The target is the bacterial HTH-type transcriptional repressor AseR.

Target sequence: MGDTEKLARIFKALSVETRVRMIELLKRRPFCVNALARALEITPAAVSQHLRVLRGADIVKADKQGYYVHYQVKEETLADWNRTAKSLLEMNE

Starting binder sequence: SRITREEIRELARIDREFLEIAREIAAEEGIEGFDDDDDDDDDAGDRILNRAFLIAIRRQSSEETRTLLRIVIRLSEPQ

This is the structural model for those sequences.
């Protein structure tokens, strides 16, 4: 995947404030859908829609623990985002 | 949270511009029923969203692009 396609997926994931806040929460600890909905003050359905976008961007992963699914950030993807953005910033300076 | 309100406004501005461009592309190509929440497996929808994003980024100045890249860096930092 080229840097332009990576950047497009990153900006698409970050183009909505709710998704930025969701990533910030998930960086701290895992959350289930209902806990995210309460923390973000949106419906569980809206959370599920945002999680679909974040899963498509490979930034979150689902982990089943018994009856509940918890979501957490993928640390390796965050590191790749960081490296990609830094590389692009250096090229544009 | 570490991302400032001003930085969030920049992200929101890009999101609005992205949606406008995506709708323009859909109209130009005669694609009806386009929705940015589309969970369809349609490759046309993905192509439109990718094109719209590239156009939106090209509309930003070099300084605006650098600002967005710095937001990505801060969000992706550990902690």
């Amino acid at each position: 995947m080229g840097d332009t396609e990576k950047l497009a997926r990153i900006f698409k994931a970050l183009s909505v404030e709710t998704r930025v806040r969701m990533i910030e929460l998930l960086k701290r600890r895992p959350f289930c859908v209902n806990a995210l909905a309460r923390a973000l003050e949106i419906t569980p359905a809206a959370v599920s829609q945002h999680l679909r976008v974040l899963r498509g961007a490979d930034i979150v992963k689902a982990d089943k623990q018994g009856y509940y699914v918890h979501y957490q950030v993928k640390e390796e993807t965050l590191a790749d985002w960081n490296r990609t953005a830094k590389s692009l910033l250096e090229m544009n300076e | 949270s570490r991302i400032t309100r001003e930085e969030i406004r920049e992200l929101a501005r890009i999101d609005r511009e992205f949606l406008e461009i995506a709708r323009e592309i859909a109209a130009e190509e005669g694609i009806e029923g386009f929705d940015d929440d589309d969970d369809d497996d349609d490759d046309a929808g993905d192509r439109i969203l990718n094109r719209a994003f590239l156009i939106a980024i090209r509309r930003q100045s070099s300084e605006e692009t650098r600002t967005l890249l710095r937001i990505v860096i801060r969000l992706s930092e550990p902690q």

All structures here are computed, so every effect on binding is a prediction rather than a measurement.

## Candidate 1

Binder I8, in helix 1, rests on target E17. Binder I73, in helix 3, lies against target A85 and K86, with a backbone hydrogen bond to N82. Is binding up, down or flat after I8Y/I73N?

Result: Predicted binding is down, so the starting design remains the parent sequence. Y8 adds target V20. N73 bonds to N82 but gives up the packing, and binder E77 loses its links to N82 and K86. Position 73 may need its compact nonpolar side chain.

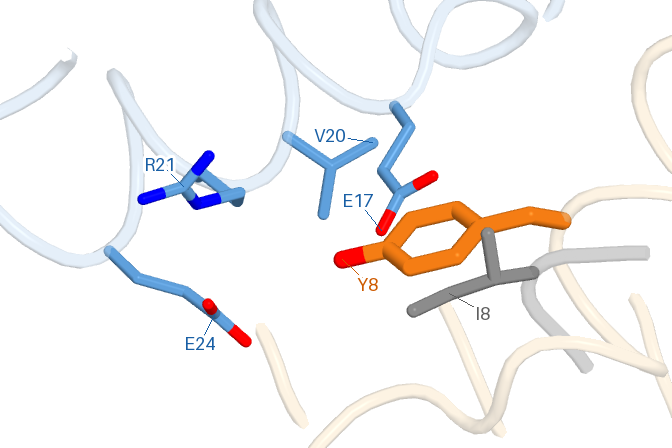
I8Y beside target E17, V20, R21 and E24, with the old side chain gray, the new one orange and target residues blue. In every panel, a dashed line is a polar contact in that particular model; a bond that most other predictions lack is treated as absent in the text.

## Candidate 2

Again, binder I8 touches target E17, and binder I73 meets target N82, A85 and K86. Is I8Y/I73W worth pursuing for binding?

Result: No, it is predicted to bind worse. Y8 reaches target V20, but W73 only grazes N82, A85 and L89. Binder S76 gains contacts while E77 again loses its links to target N82 and K86. Tryptophan's poor fit suggests that shape matters as well as hydrophobicity.

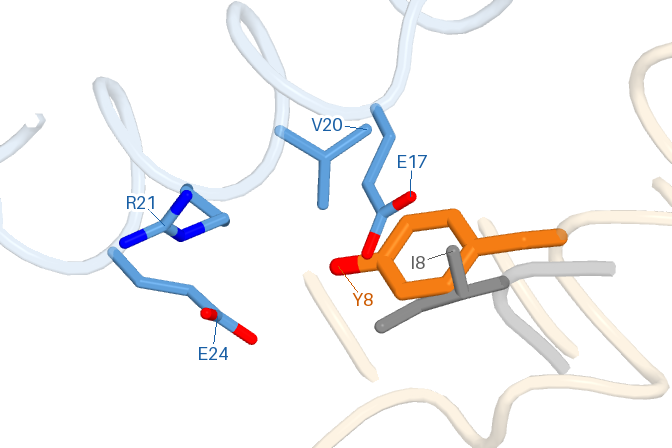
I8Y with target E17, V20, R21 and E24.

## Candidate 3

Binder L11, in helix 1, touches target L14. Binder R66, in helix 3, lies on target L89 and hydrogen-bonds to the N92 backbone. How does L11D/R66Q fare against the parent sequence?

Result: It fares far worse in the prediction. No reliable bound arrangement emerges, so new contacts cannot be read. Placing a charge against nonpolar target surface is a plausible cost, though either substitution could be responsible.

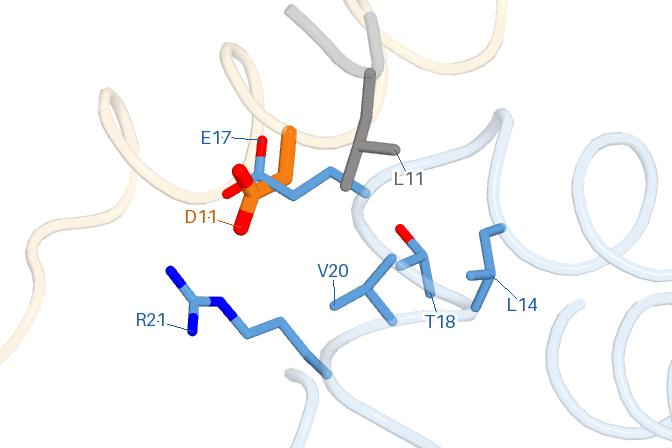
L11D, laid onto the parent's pose, near target L14, E17 and V20.

## Candidate 4

Binder I3, in the opening loop, touches target V20, while binder F53, in helix 2, covers target L7, A8 and F11. What would you expect from I3N/F53S?

Result: Expect weaker binding. N3 has no lasting contact, S53 only brushes target A8, and the binder shifts position. Both substitutions remove hydrophobic packing, which probably explains the decline.

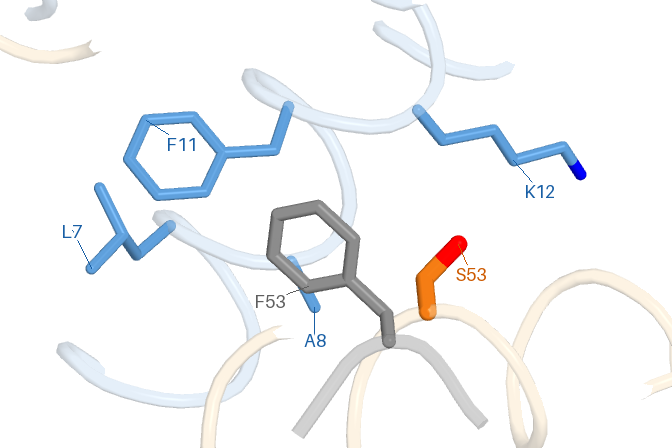
F53S with target L7, A8, F11 and K12.

## Candidate 5

Binder D15, in helix 1, touches target S15. Binder S76, in helix 3, contacts target L78 and hydrogen-bonds to N82. Does D15R/S76T send binding up, down or nowhere?

Result: Up, as modelled, and both substitutions enter the parent sequence. R15 hydrogen-bonds to target S15 and reaches F11, while T76 keeps serine's contacts and adds W81. Binder F18 also meets target F11. Arginine's reach and threonine's extra methyl group could each help.

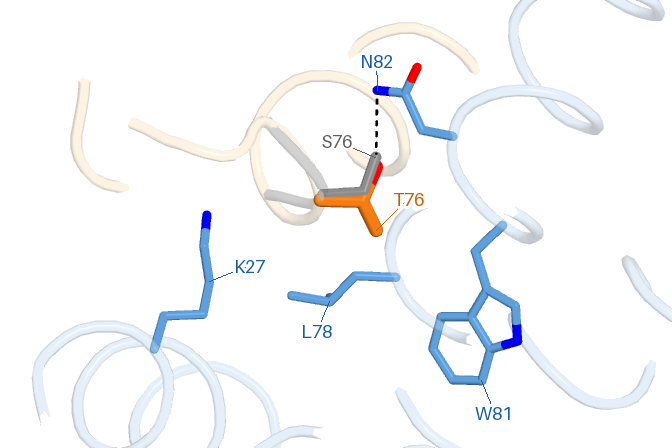
S76T with target K27, L78, W81 and N82.

## Candidate 6

Binder loop residue R2 forms a salt bridge with target E24. Binder L69, in helix 3, sits among target L7, A85, L88 and L89. Is R2D/L69Y worth pursuing?

Result: Not for binding, which is predicted to stay about the same, so the parent stands. D2 pairs with target R28 but sits near the like charge of E24, effects that may cancel. Y69 loses A85 yet still touches the target leucines.

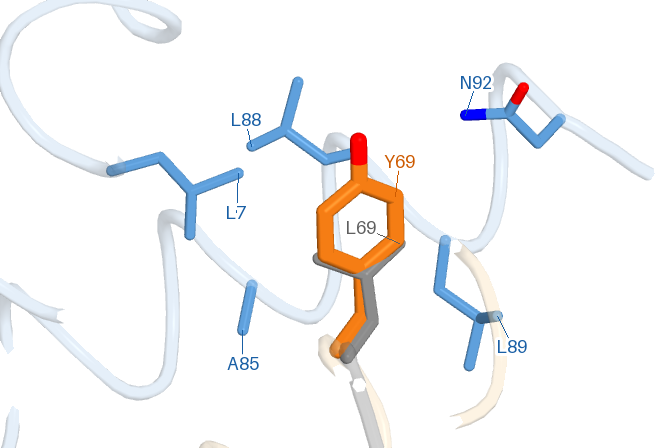
L69Y among target L7, A85, L88 and L89.

## Candidate 7

In the parent sequence, binder I8 touches target E17 and V20, and binder loop residue D37 has no stable partner. How does I8Y/D37Q compare?

Result: Its computed binding is about equal, and it is not kept. Y8 adds target R21 and a hydrogen bond to E24, but binder R2 loses its salt bridge to E24. The tyrosine may simply trade one interaction for another.

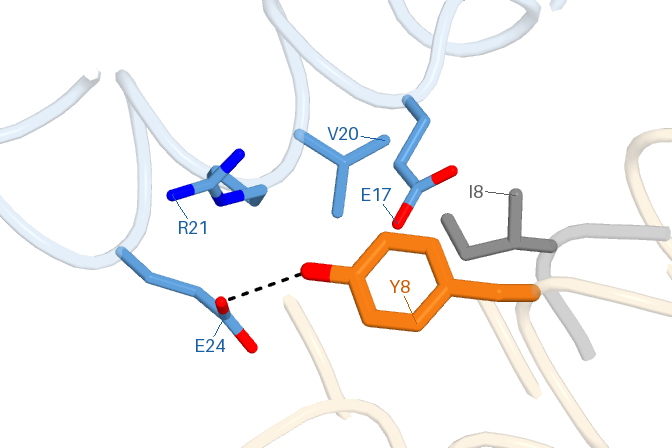
I8Y near target E17, V20, R21 and E24.

## Candidate 8

Binder I55, in helix 2, makes no lasting contact, whereas binder T76 touches target L78, W81 and N82. What should happen with I55V/T76S?

Result: Expect roughly unchanged binding, with the parent retained. V55 stays out of contact, and S76 loses target W81 but keeps the N82 hydrogen bond. The methyl group seems dispensable, hinting that D15R mattered more in candidate 5.

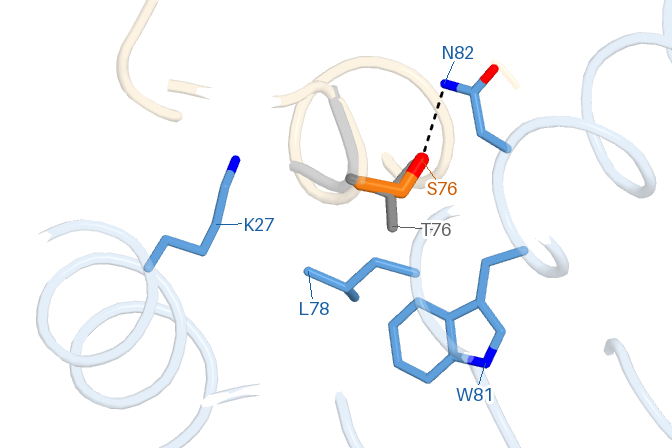
T76S with target K27, L78, W81 and N82.

## Candidate 9

Binder R2 pairs with target E24. Binder N50, in helix 2, touches target E5 and hydrogen-bonds to its backbone. Up, down or flat: where does R2L/N50D take binding?

Result: Predicted binding goes up, and this becomes the parent sequence. L2 rests against target E24 without the salt bridge, while D50 and binder D46 both pair with target K12. Acids around that lysine plausibly help, although L2 may contribute too.

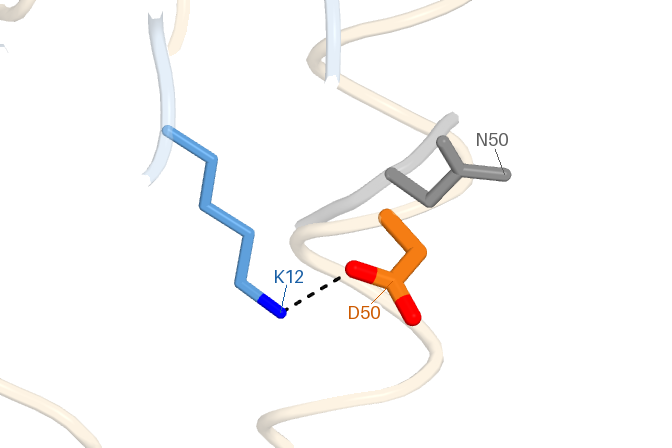
N50D beside target K12, with the old binder laid onto the new pose.

## Candidate 10

Binder I8 now contacts target E17, V20 and R21. Binder R15 hydrogen-bonds to target S15 and touches V16, near the like charge of R19. Is I8L/R15T worth taking further?

Result: No, modelled binding is worse. L8 loses target E17, and T15 touches F11 and S15 without the hydrogen bond. The binder shifts, bringing its D50 near target E5. The missing bond and that repulsion may both count against it.

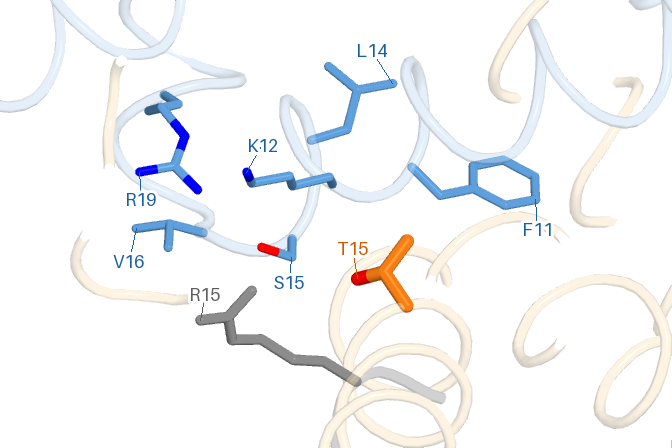
R15T with target F11, S15, V16 and R19.

## Candidate 11

Binder loop residue D40 skims target R52 and V53, and binder R74, in helix 3, skims target K27. How does D40M/R74K fare relative to the parent sequence?

Result: It is predicted to fare better, and both substitutions carry forward. M40 only grazes target R52, and K74 remains marginal at K27. The contacts do not explain the gain.

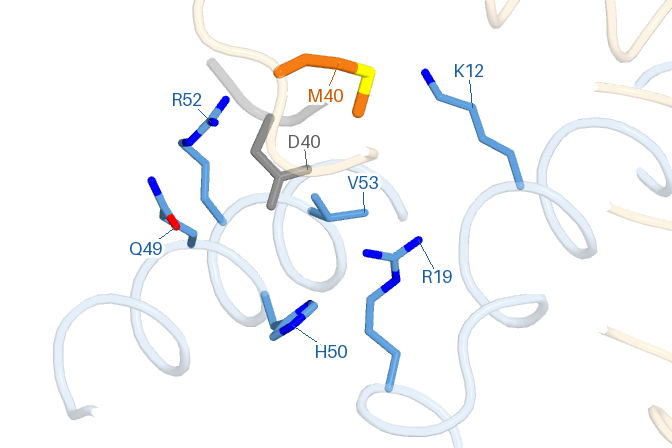
D40M near target Q49, H50, R52 and V53.

## Candidate 12

Binder I8 lies against target E17, V20 and R21, and binder L54, in helix 2, against target E5. What would you expect of I8L/L54A?

Result: Expect much the same binding, so the parent stays. L8 loses target R21, and A54 only brushes T4, E5 and A8. New contacts nearby, including binder F53 on target A8, may compensate.

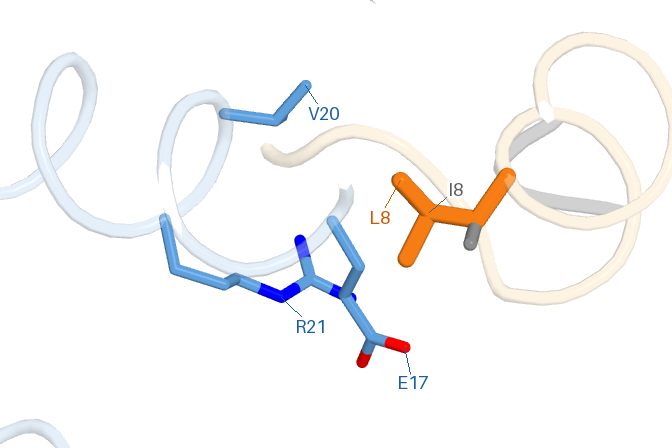
I8L with target E17, V20 and R21.

## Candidate 13

Binder L11 and F18, both in helix 1, press against target F11. Is binding up, down or flat with L11F/F18L?

Result: Sharply down in the prediction. The binder's new phenylalanine touches target F11, L14 and S15, but L18 loses contact, and binder D50 no longer pairs with target K12. Moving the aromatic bulk along the helix may disturb the wider fit despite adding local contacts.

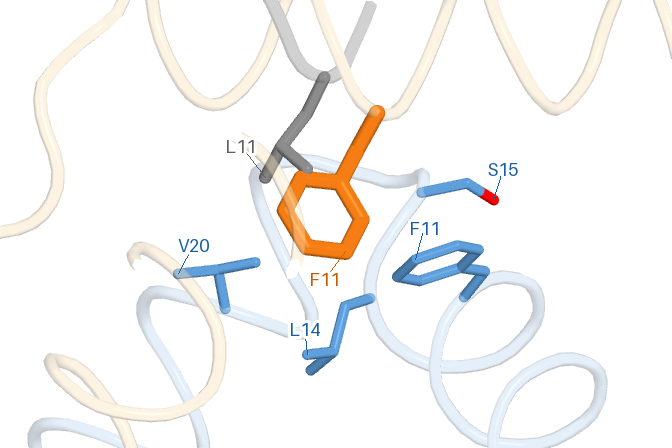
Binder L11F with target F11, L14, S15 and V20.

## Candidate 14

In helix 2, binder D50 pairs with target K12, and binder I57 sits on target L7 and A8. Does D50N/I57L merit pursuing?

Result: No, it is computed to bind worse. Neutral N50 cannot form the salt bridge and hardly reaches target K12, while L57 only skims T4 and L7. Both the lost charge and the altered branching could matter.

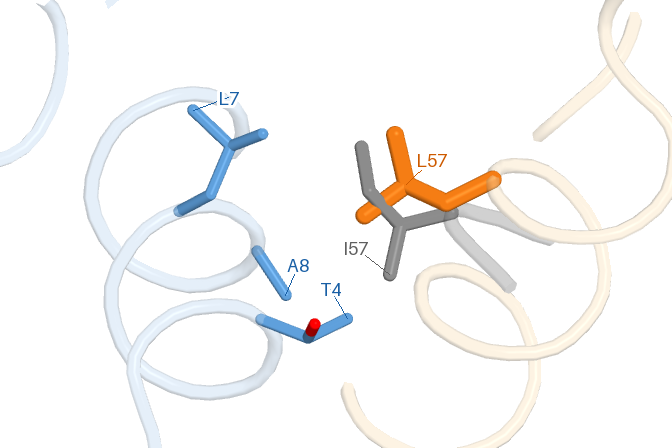
I57L with target T4, L7 and A8.

## Candidate 15

Binder I14, in helix 1, touches target F11, and binder I57 covers target L7 and A8. How does I14T/I57S measure up to the parent sequence?

Result: It fares worse in the model. Neither new residue holds a contact. Binder D41 gains a salt bridge with target R52, apparently too little to replace the hydrophobic packing.

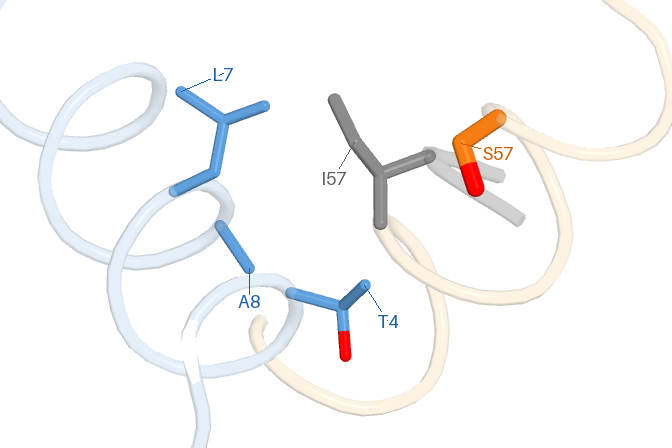
I57S with target T4, L7 and A8.

## Candidate 16

Binder R15 bonds to target S15 and touches V16. Binder L75, in helix 3, nestles against target L14, V20 and I23, with a backbone hydrogen bond to K27. What do you anticipate from R15K/L75E?

Result: Expect far weaker binding. K15 touches target S15 without a hydrogen bond. E75 keeps L14 and the backbone bond, but loses V20 and I23 and sits near acidic E24. Binder D50 also loses its salt bridge. Charge in this nonpolar patch is probably costly, though its effect is not isolated.

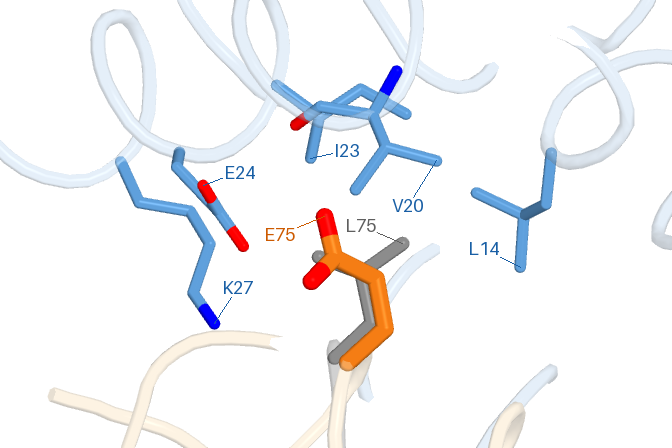
L75E with target L14, V20, I23, E24 and K27.

## Candidate 17

Binder I14 rests on target F11, while binder R15 engages target S15 and V16. After I14V/R15H, is binding up, down or flat?

Result: Predicted binding is far down. H15 keeps the hydrogen bond to target S15 but loses V16. Binder V14 and F18 both fall away from target F11, and binder D50 loses target K12. The hydrogen bond alone seems unable to preserve the fit.

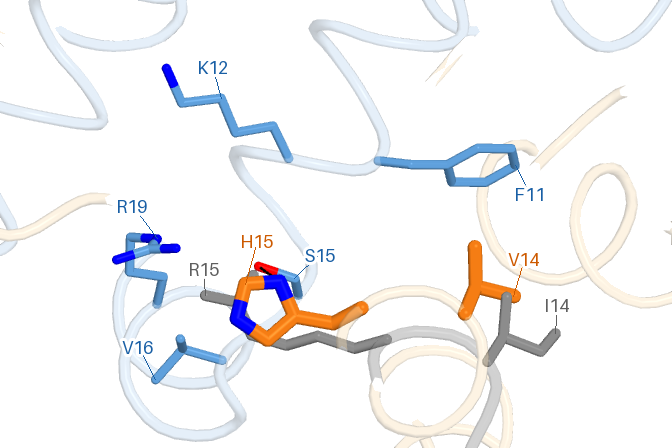
R15H and I14V with target F11, K12, S15, V16 and R19.

## What the predictions favor

The best design is candidate 11, which carries R2L/D15R/D40M/N50D/R74K/S76T and is predicted to bind far better than the start.

Final binder sequence: SLITREEIRELARIRREFLEIAREIAAEEGIEGFDDDDDMDDDAGDRILDRAFLIAIRRQSSEETRTLLRIVIKLTEPQ

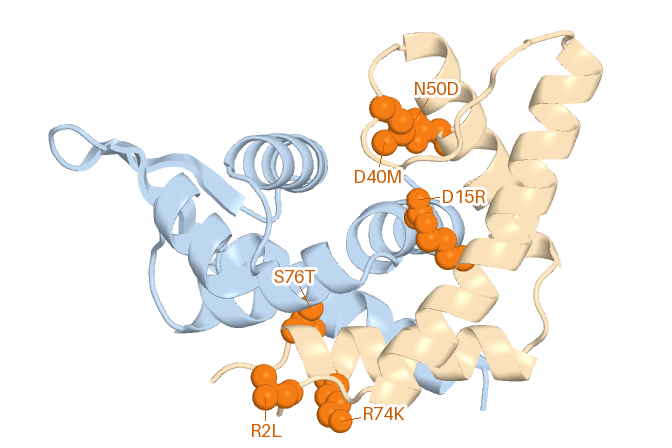
The final complex, with the target pale blue, the binder pale orange and side chains that differ from the start as orange spheres.

The predictions favor a closely fitted hydrophobic face. Binder L11, I14, F18, F53 and L68 surround target F11, and binder I57 covers target L7 and A8. In helix 3, L69, V72 and I73 gather around target A85, while L75 covers target L14, V20 and I23.

Around that face, they favor acids at binder positions 46 and 50 for target K12, arginine at 15 for target S15 and V16, and a small hydroxyl side chain at 76 for target N82. Binder positions 8, 54 and 69 appear to tolerate some change, and M40/K74 is favored without an evident structural reason.

Because substitutions come in pairs, single-position lessons remain inferences. The predictions argue against polar or charged residues on the hydrophobic face, replacing binder R15 or I73, and shrinking or rearranging the side chains around target F11.